# Side-chain choices in a minibinder for a DUF551 protein

The target is a DUF551 domain-containing protein: MINRTKLEHILEYARQQRRFGQLCKILPGDMVEIVEIAMRKAGNYPVTPDGWISCSERMPDSKTAVLVAREFDRKGDWRMKWATYIPGHPDANDGWLIPGASWKPSHWMPLPEPPQEVNRG

The starting design is an 89-residue minibinder: GPGDEEGVFQIDLQEEGFEFVESEEESDDMEMLNLLKILMAIQRHLARKMREGEPLSPAEQELIPVQIGREEAIRKLAAEIAAELAAQQ

Structure prediction before any mutation:
């Protein structure tokens, strides 16, 4: 909230300086502050740096096969499996069909596209 | 020597070819996107100077770990906000 007023002033200043072809003079400390605000705001967008999507933010389309992941008891112990999201399916667990697993995913991502380079086997 | 700074970073947004994203209605996402675009213009400016062997001012040197070390994160966030704004139309 406090940072919004400062950000608005920086933008107004930058607009004016650009409009009149003048240099923007910016304190390095102000740039650091802008970066810190941006990094905090990044939590409002569900895409992680590696392309994983939080299930708490967005679910895949129904009947779509995806990779799913969850961190288990040990820090850094991420496990991944293939899954299909089919809400309402009688065998689904919270809408998920995960062969050989009963855990609830925390993240998902689209499957990589198959190789498209060659038609010949 | 020449170009000594008083601890202030200086950039010419017109010379960098910078363009603001404008609309009739301002929003917090629109403002953040423009701020991120300014950060990206600064990254391009610093990268150009380093590639061409130009000396960096003390203020520019202070920005290296913040700007260059976070280049990918800044770019990804800008792309995400831009995509969300486009979807609202």
């Amino acid at each position: 909230m406090i940072n919004r007023t400062k950000l608005e002033h920086i933008l107004e200043y930058a607009r004016q300086q650009r409009r009149f072809g003048q240099l923007c003079k910016i304190l390095p400390g102000d740039m650091v502050e802008i970066v810190e605000i941006a990094m905090r705001k990044a939590g409002n967008y569900p895409v992680t740096p590696d392309g994983w999507i939080s299930c708490s933010e967005r679910m895949p389309d129904s009947k779509t096969a995806v990779l799913v992941a969850r961190e288990f008891d040990r820090k850094g112990d991420w496990r991944m499996k293939w899954a299909t999201y089919i809400p309402g399916h009688p065998d689904a667990n919270d809408g998920w069909l995960i062969p050989g697993a009963s855990w609830k995913p925390s993240h998902w991502m689209p499957l990589p596209e198959p190789p498209q380079e060659v038609n010949r086997g | 020597g020449p170009g000594d700074e008083e601890g202030v970073f200086q950039i010419d947004l017109q010379e960098e070819g910078f363009e603001f994203v404008e609309s009739e209605e301002e929003s917090d996402d629109m403002e953040m996107l423009n701020l991120l675009k300014i950060l990206m213009a600064i990254q391009r400016h610093l990268a150009r100077k380093m590639r061409e062997g130009e000396p960096l001012s003390p203020a520019e040197q202070e920005l290296i770990p913040v700007q260059i070390g976070r280049e990918e994160a800044i770019r990804k966030l800008a792309a995400e906000i831009a995509a969300e704004l486009a979807a609202q139309q």

The site centres on a nonpolar helical surface, including target L7, L11, M31, I34, V35 and A38, which the binder's three helices cover. Beside it, a binder strand pairs with the backbone of target C24 and I26, and a long loop runs past target R15 and R18. Target R4 and K41 add further positive charge.

All structures and outcomes here are computed predictions, not laboratory measurements. Each candidate is compared with the parent sequence, meaning the best design up to that point.

## The strand, the long loop and the start of helix 1

The first candidate combines Q14L and K76M, and is predicted to be strongly affinity-reducing. Binder Q14, in the long loop, lies against target R18 and G21 and hydrogen-bonds to the R18 backbone, whereas K76 in helix 3 has no lasting contact. A leucine side chain cannot hydrogen-bond, which makes Q14L the likelier cause, but the variant cannot be placed reliably on the target and neither mutation is tested alone.

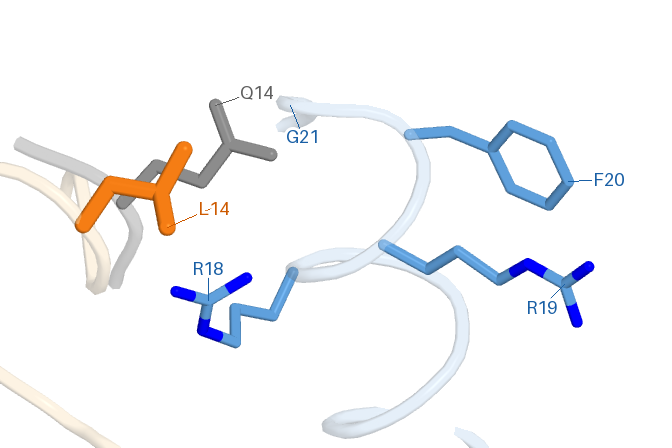
Q14L near target R18, R19, F20 and G21, with the old side chain gray, the new one orange and target residues blue. In every panel, a dashed line is a polar contact in that particular model; the text goes by what most predictions agree on, which may be fewer bonds.

When D12E with E22D is set against the parent sequence, the predicted advantage goes to the parent by a wide margin. In the parent's loop, D12 rests on target L23 and E22 forms a salt bridge with target R15. The variant has no dependable binding geometry. Both mutations conserve charge, so side-chain length may matter at one or both positions.

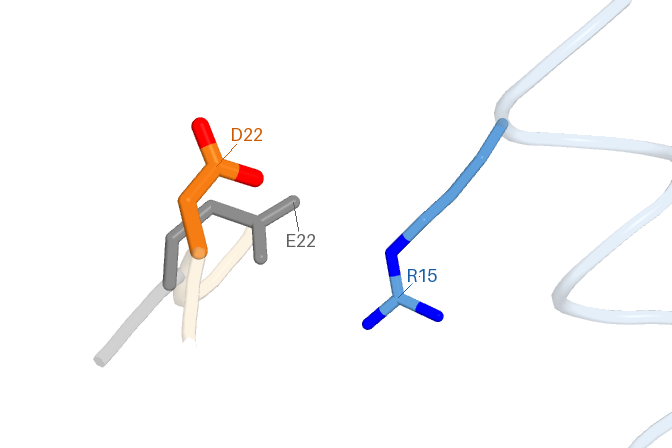
E22D beside target R15.

With D29L and E84P in place, the binder is predicted to underperform the parent sequence. Leucine removes the salt bridge from D29 in helix 1 to target K41, and binder D12 loses target L23. Position 84 has no steady contact before or after, although proline could disturb helix 3.

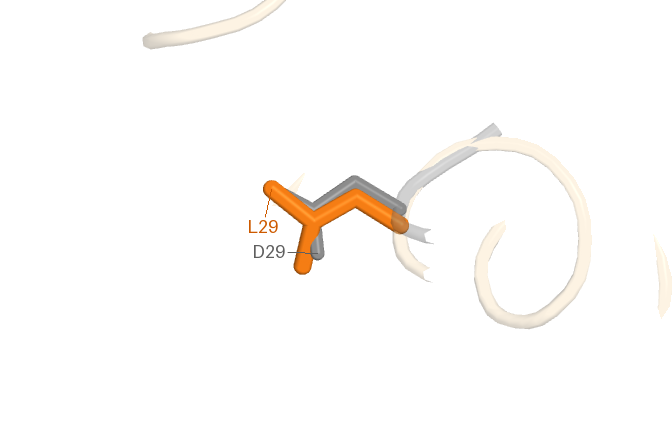
D29L on the binder, with no target residue near enough to be drawn.

If the binder acquires I11V and M32Y, the complex is expected to be far less stable. Binder I11 pairs with the backbone of target C24, and M32 in helix 1 lies against target A38 and K41. No convincing arrangement emerges for the variant. Valine keeps the same backbone groups, so suspicion falls more on the rigid tyrosine ring, which may not fit where flexible methionine does.

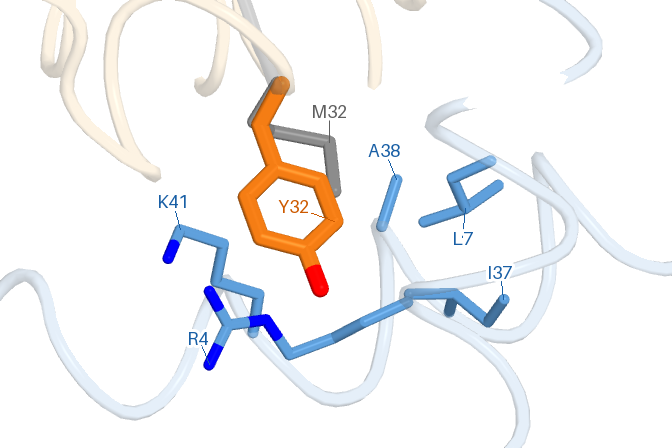
M32Y among target R4, L7, I37, A38 and K41.

## Around target P28, M31 and K41

Under I42V, predicted binding is preserved. The smaller side chain in helix 1 still meets target M31, suggesting that the extra carbon of isoleucine adds little. Binder D12 again loses target L23, at no evident cost. A tie leaves the parent sequence unchanged.

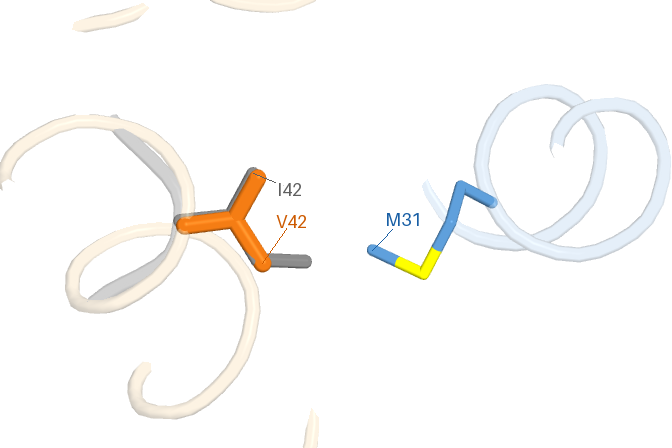
I42V beside target M31.

For E62R, the computed affinity stays essentially flat. Glutamate and arginine both lean on target P28 from helix 2. Because the charge can be reversed, this contact probably depends on the hydrocarbon stem that the two share.

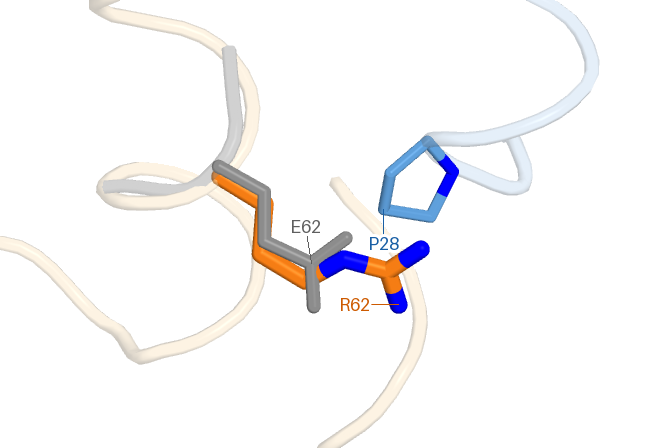
E62R beside target P28.

The mutation D29R is predicted to be affinity-reducing. The salt bridge to target K41 disappears, and arginine finds no replacement partner. This single change agrees with the candidate containing D29L and suggests that position 29 needs a negative charge to complement the lysine.

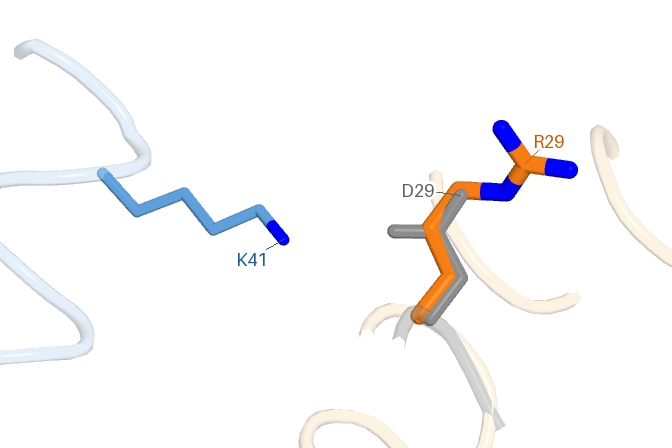
D29R near target K41.

## The target's first helix and the binder's loops

Comparing E31L plus Q67L with the parent sequence gives the predicted advantage to the variant. Binder E31, in helix 1, touches target L11 but sits near the like charge of target E8. Leucine removes that charge and fits against target R4, L7, E8 and L11. In helix 2, Q67 grazes target M31 and V35, and its replacement grazes only V35.

The binder also shifts, bringing its N34, M50 and I64 against target L11, L67 and M80, respectively. Exchanging repulsion for nonpolar contact at position 31 is a plausible explanation, though the mutations are not separated. Both are carried forward.

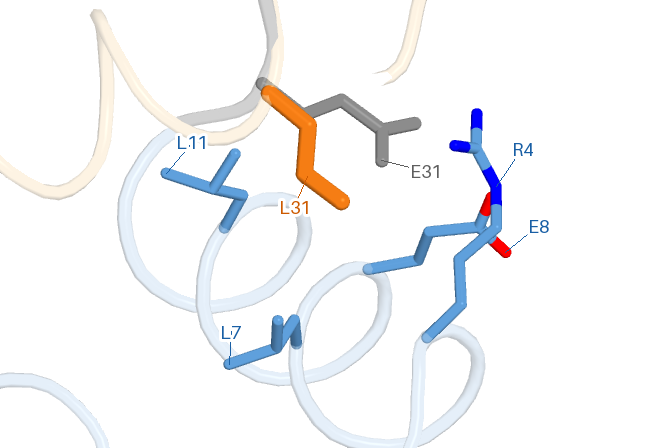
E31L among target R4, L7, E8 and L11.

With G69P in place, the binder is predicted to outbind its new parent sequence. Glycine, in the loop between helices 2 and 3, has no stable contact, and proline only brushes target V47. Elsewhere, binder F9 gains packing against target I26. So little direct contact suggests that proline helps by restricting the loop to a useful shape. G69P is retained.

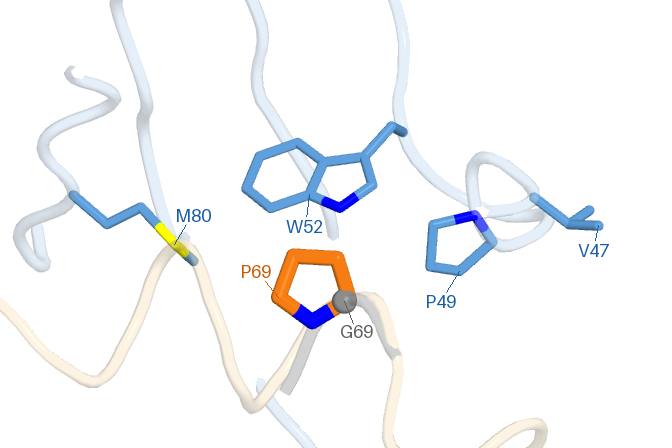
G69P with target V47, P49, W52 and M80.

If the binder next acquires E26M and I42A, the complex is expected to be more stable. Loop position 26 gives up a salt bridge to target R15 but keeps its backbone hydrogen bond to target R4, while alanine at 42 scarcely reaches target M31. Binder F9 moves its packing from target I26 to M31, perhaps using the vacated space. Binder L13 gains target A14, and binder F20 gains target L11 as L35 loses it. Since both mutated positions lose contact, the benefit may come from this repacking. Both mutations join the parent sequence.

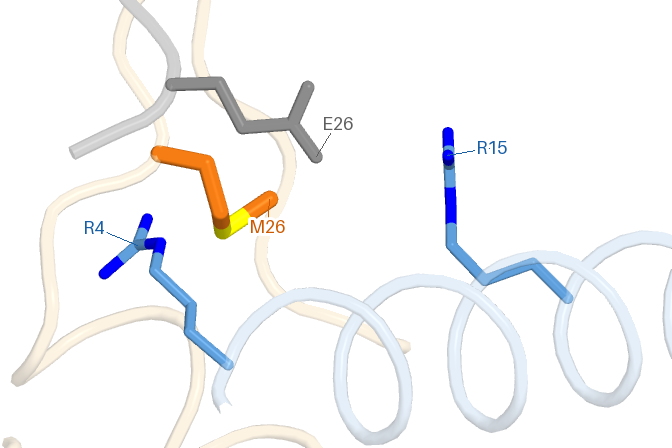
E26M near target R4 and R15.

## Helix 1 and the edges of the interface

Under M32Y and L35Y, predicted binding is severely impaired. Binder M32 contacts target I37, A38 and K41, of which tyrosine keeps only K41. Y35 retains target L7 and I34 and adds L11, but binder L31 loses both L7 and L11, and binder I81 loses K41. The rings probably crowd a surface suited to aliphatic side chains. Both candidates containing M32Y fare very poorly, although neither isolates it.

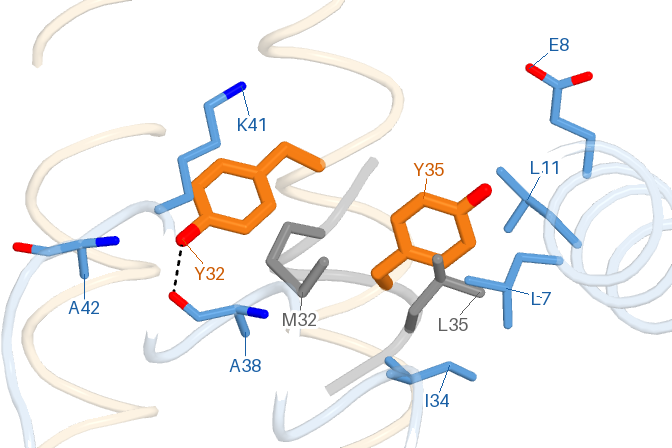
L35Y and M32Y with target L7, L11, I34, A38 and K41.

For S27H with A47I, the computed affinity goes down. Loop position 27 only skims target R4 either way. Isoleucine at 47 in helix 1 reaches target P112 and P114, where alanine has no partner. Binder E5 gains a salt bridge to target K25 and F18 meets target Q116, but M32 loses target I37. The peripheral gains may not repay that central loss, though the contacts do not settle the cause.

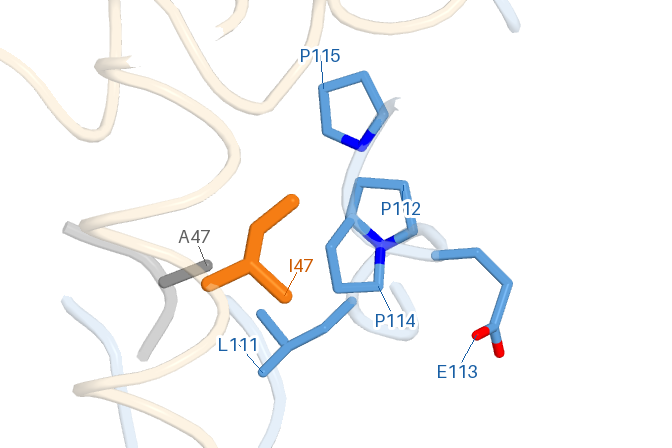
A47I beside target L111 through P115.

The pair F18R and D28K is predicted to be affinity-neutral. In the long loop, binder F18 lies against target R18 and makes a backbone hydrogen bond to it, whereas the new arginine hardly touches it. Lysine at 28 in helix 1 forfeits the salt bridge to target R4. Compensation may come from a new salt bridge between binder E5 and target K25, and a backbone hydrogen bond from binder L13 to target R18. The parent sequence stands.

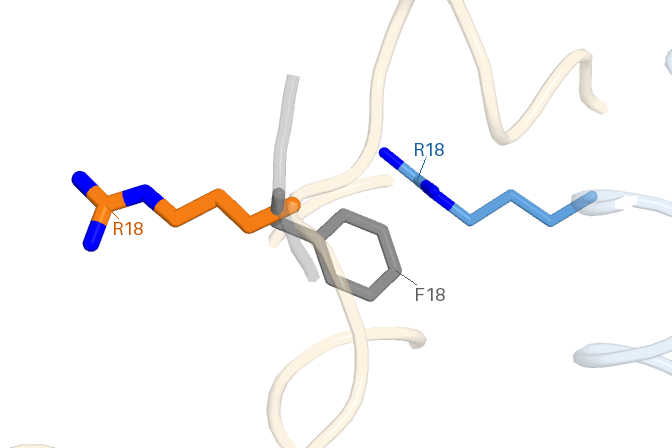
Binder mutation F18R beside target R18.

Between V8P with I38V and the parent sequence, the predicted advantage lies with the parent. Just before the binder strand, proline keeps valine's contacts with target K25 and I26 and adds L27. In helix 1, I38 sits against target A14, while the shorter valine only grazes A14 and I26. Binder L35 regains target L11. Looser packing at 38 or a constrained backbone at 8 could account for the decline.

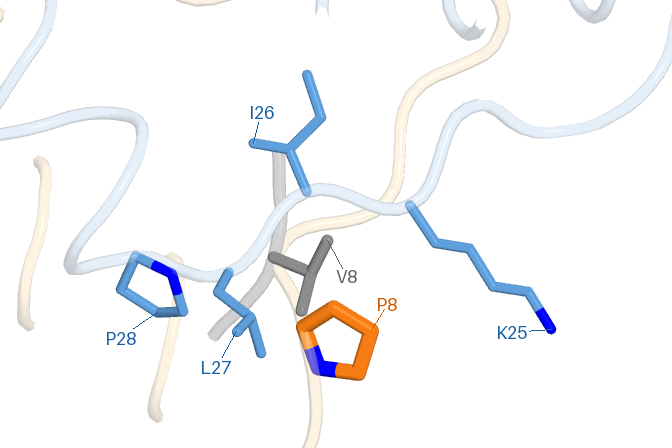
V8P near target K25, I26, L27 and P28.

With A47V in place, the binder is predicted to match the parent sequence. Valine makes a new contact with target P112, whose backbone accepts a hydrogen bond from binder R51. Binder D12 gains target L23, and L13 exchanges contact with target A14 for a backbone hydrogen bond to target R18. As with isoleucine, reaching this proline-rich segment brings no evident benefit, and the mutation is not kept.

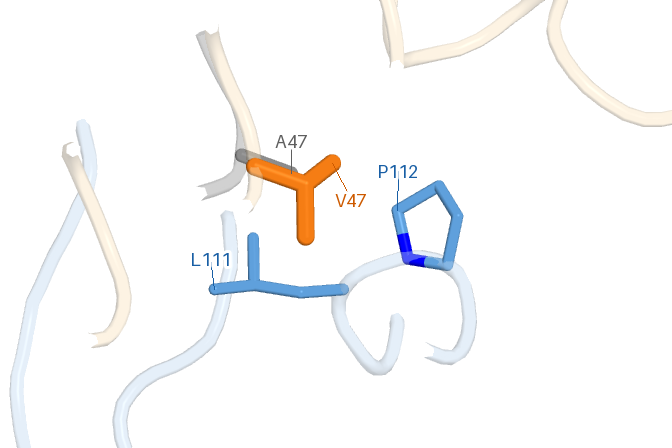
A47V beside target L111 and P112.

Should the binder acquire D29Q and P69I, the complex is expected to be less stable. Neutral glutamine loses the salt bridge to target K41, and isoleucine loses proline's light touch on target W52 and M80. Binder L35, L67 and I74 gain target L11, M31 and V35, respectively, while binder R70 and I81 lose target M39 and K41. The earlier single mutations suggest that both the missing charge and a looser loop could contribute.

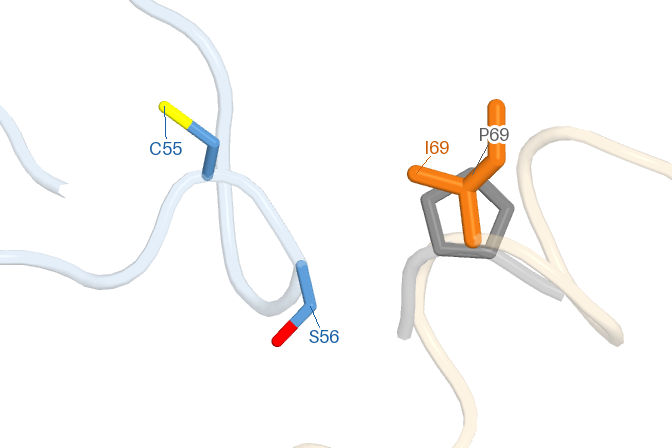
P69I with target C55 and S56.

## The assembled interface

The best design overall carries E26M, E31L, I42A, Q67L and G69P, and is predicted to bind far better than the start, with a confidently modelled interface.

Its sequence is: GPGDEEGVFQIDLQEEGFEFVESEEMSDDMLMLNLLKILMAAQRHLARKMREGEPLSPAEQELIPVLIPREEAIRKLAAEIAAELAAQQ

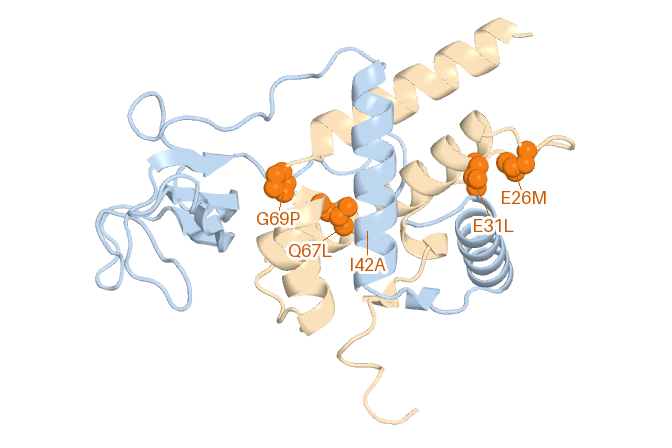
The final complex, with the target pale blue, the binder pale orange and side chains that differ from the start as orange spheres.

The predictions favor an aliphatic face on helix 1. Binder L31 lies against target L7, E8 and L11, flexible M32 against target I37, A38 and K41, and L35, I38 and L39 cover the adjoining nonpolar surface. Position 42 can be small. Binder L63, V66, A73 and L77 extend the packing, and proline is preferred at loop position 69.

Around this core, the favored design pairs the backbones of binder F9 and I11 with target I26 and C24, hydrogen-bonds Q14 to the backbone of target R18 and R19, and lays binder F20 along the target's first helix. Acidic binder residues E22, D28 and D29 meet target R15, R4 and K41, respectively, with the clearest support for aspartate at 29. Charge appears to matter little at binder position 62.

The predictions argue against neutralizing or reversing D29 and show no gain from enlarging A47. Less directly, because the evidence comes from paired mutations, they discourage an acid at binder position 31, bulky rings at 32 and 35, and changes to the hydrogen bonding of Q14 or the reach of E22 and I38.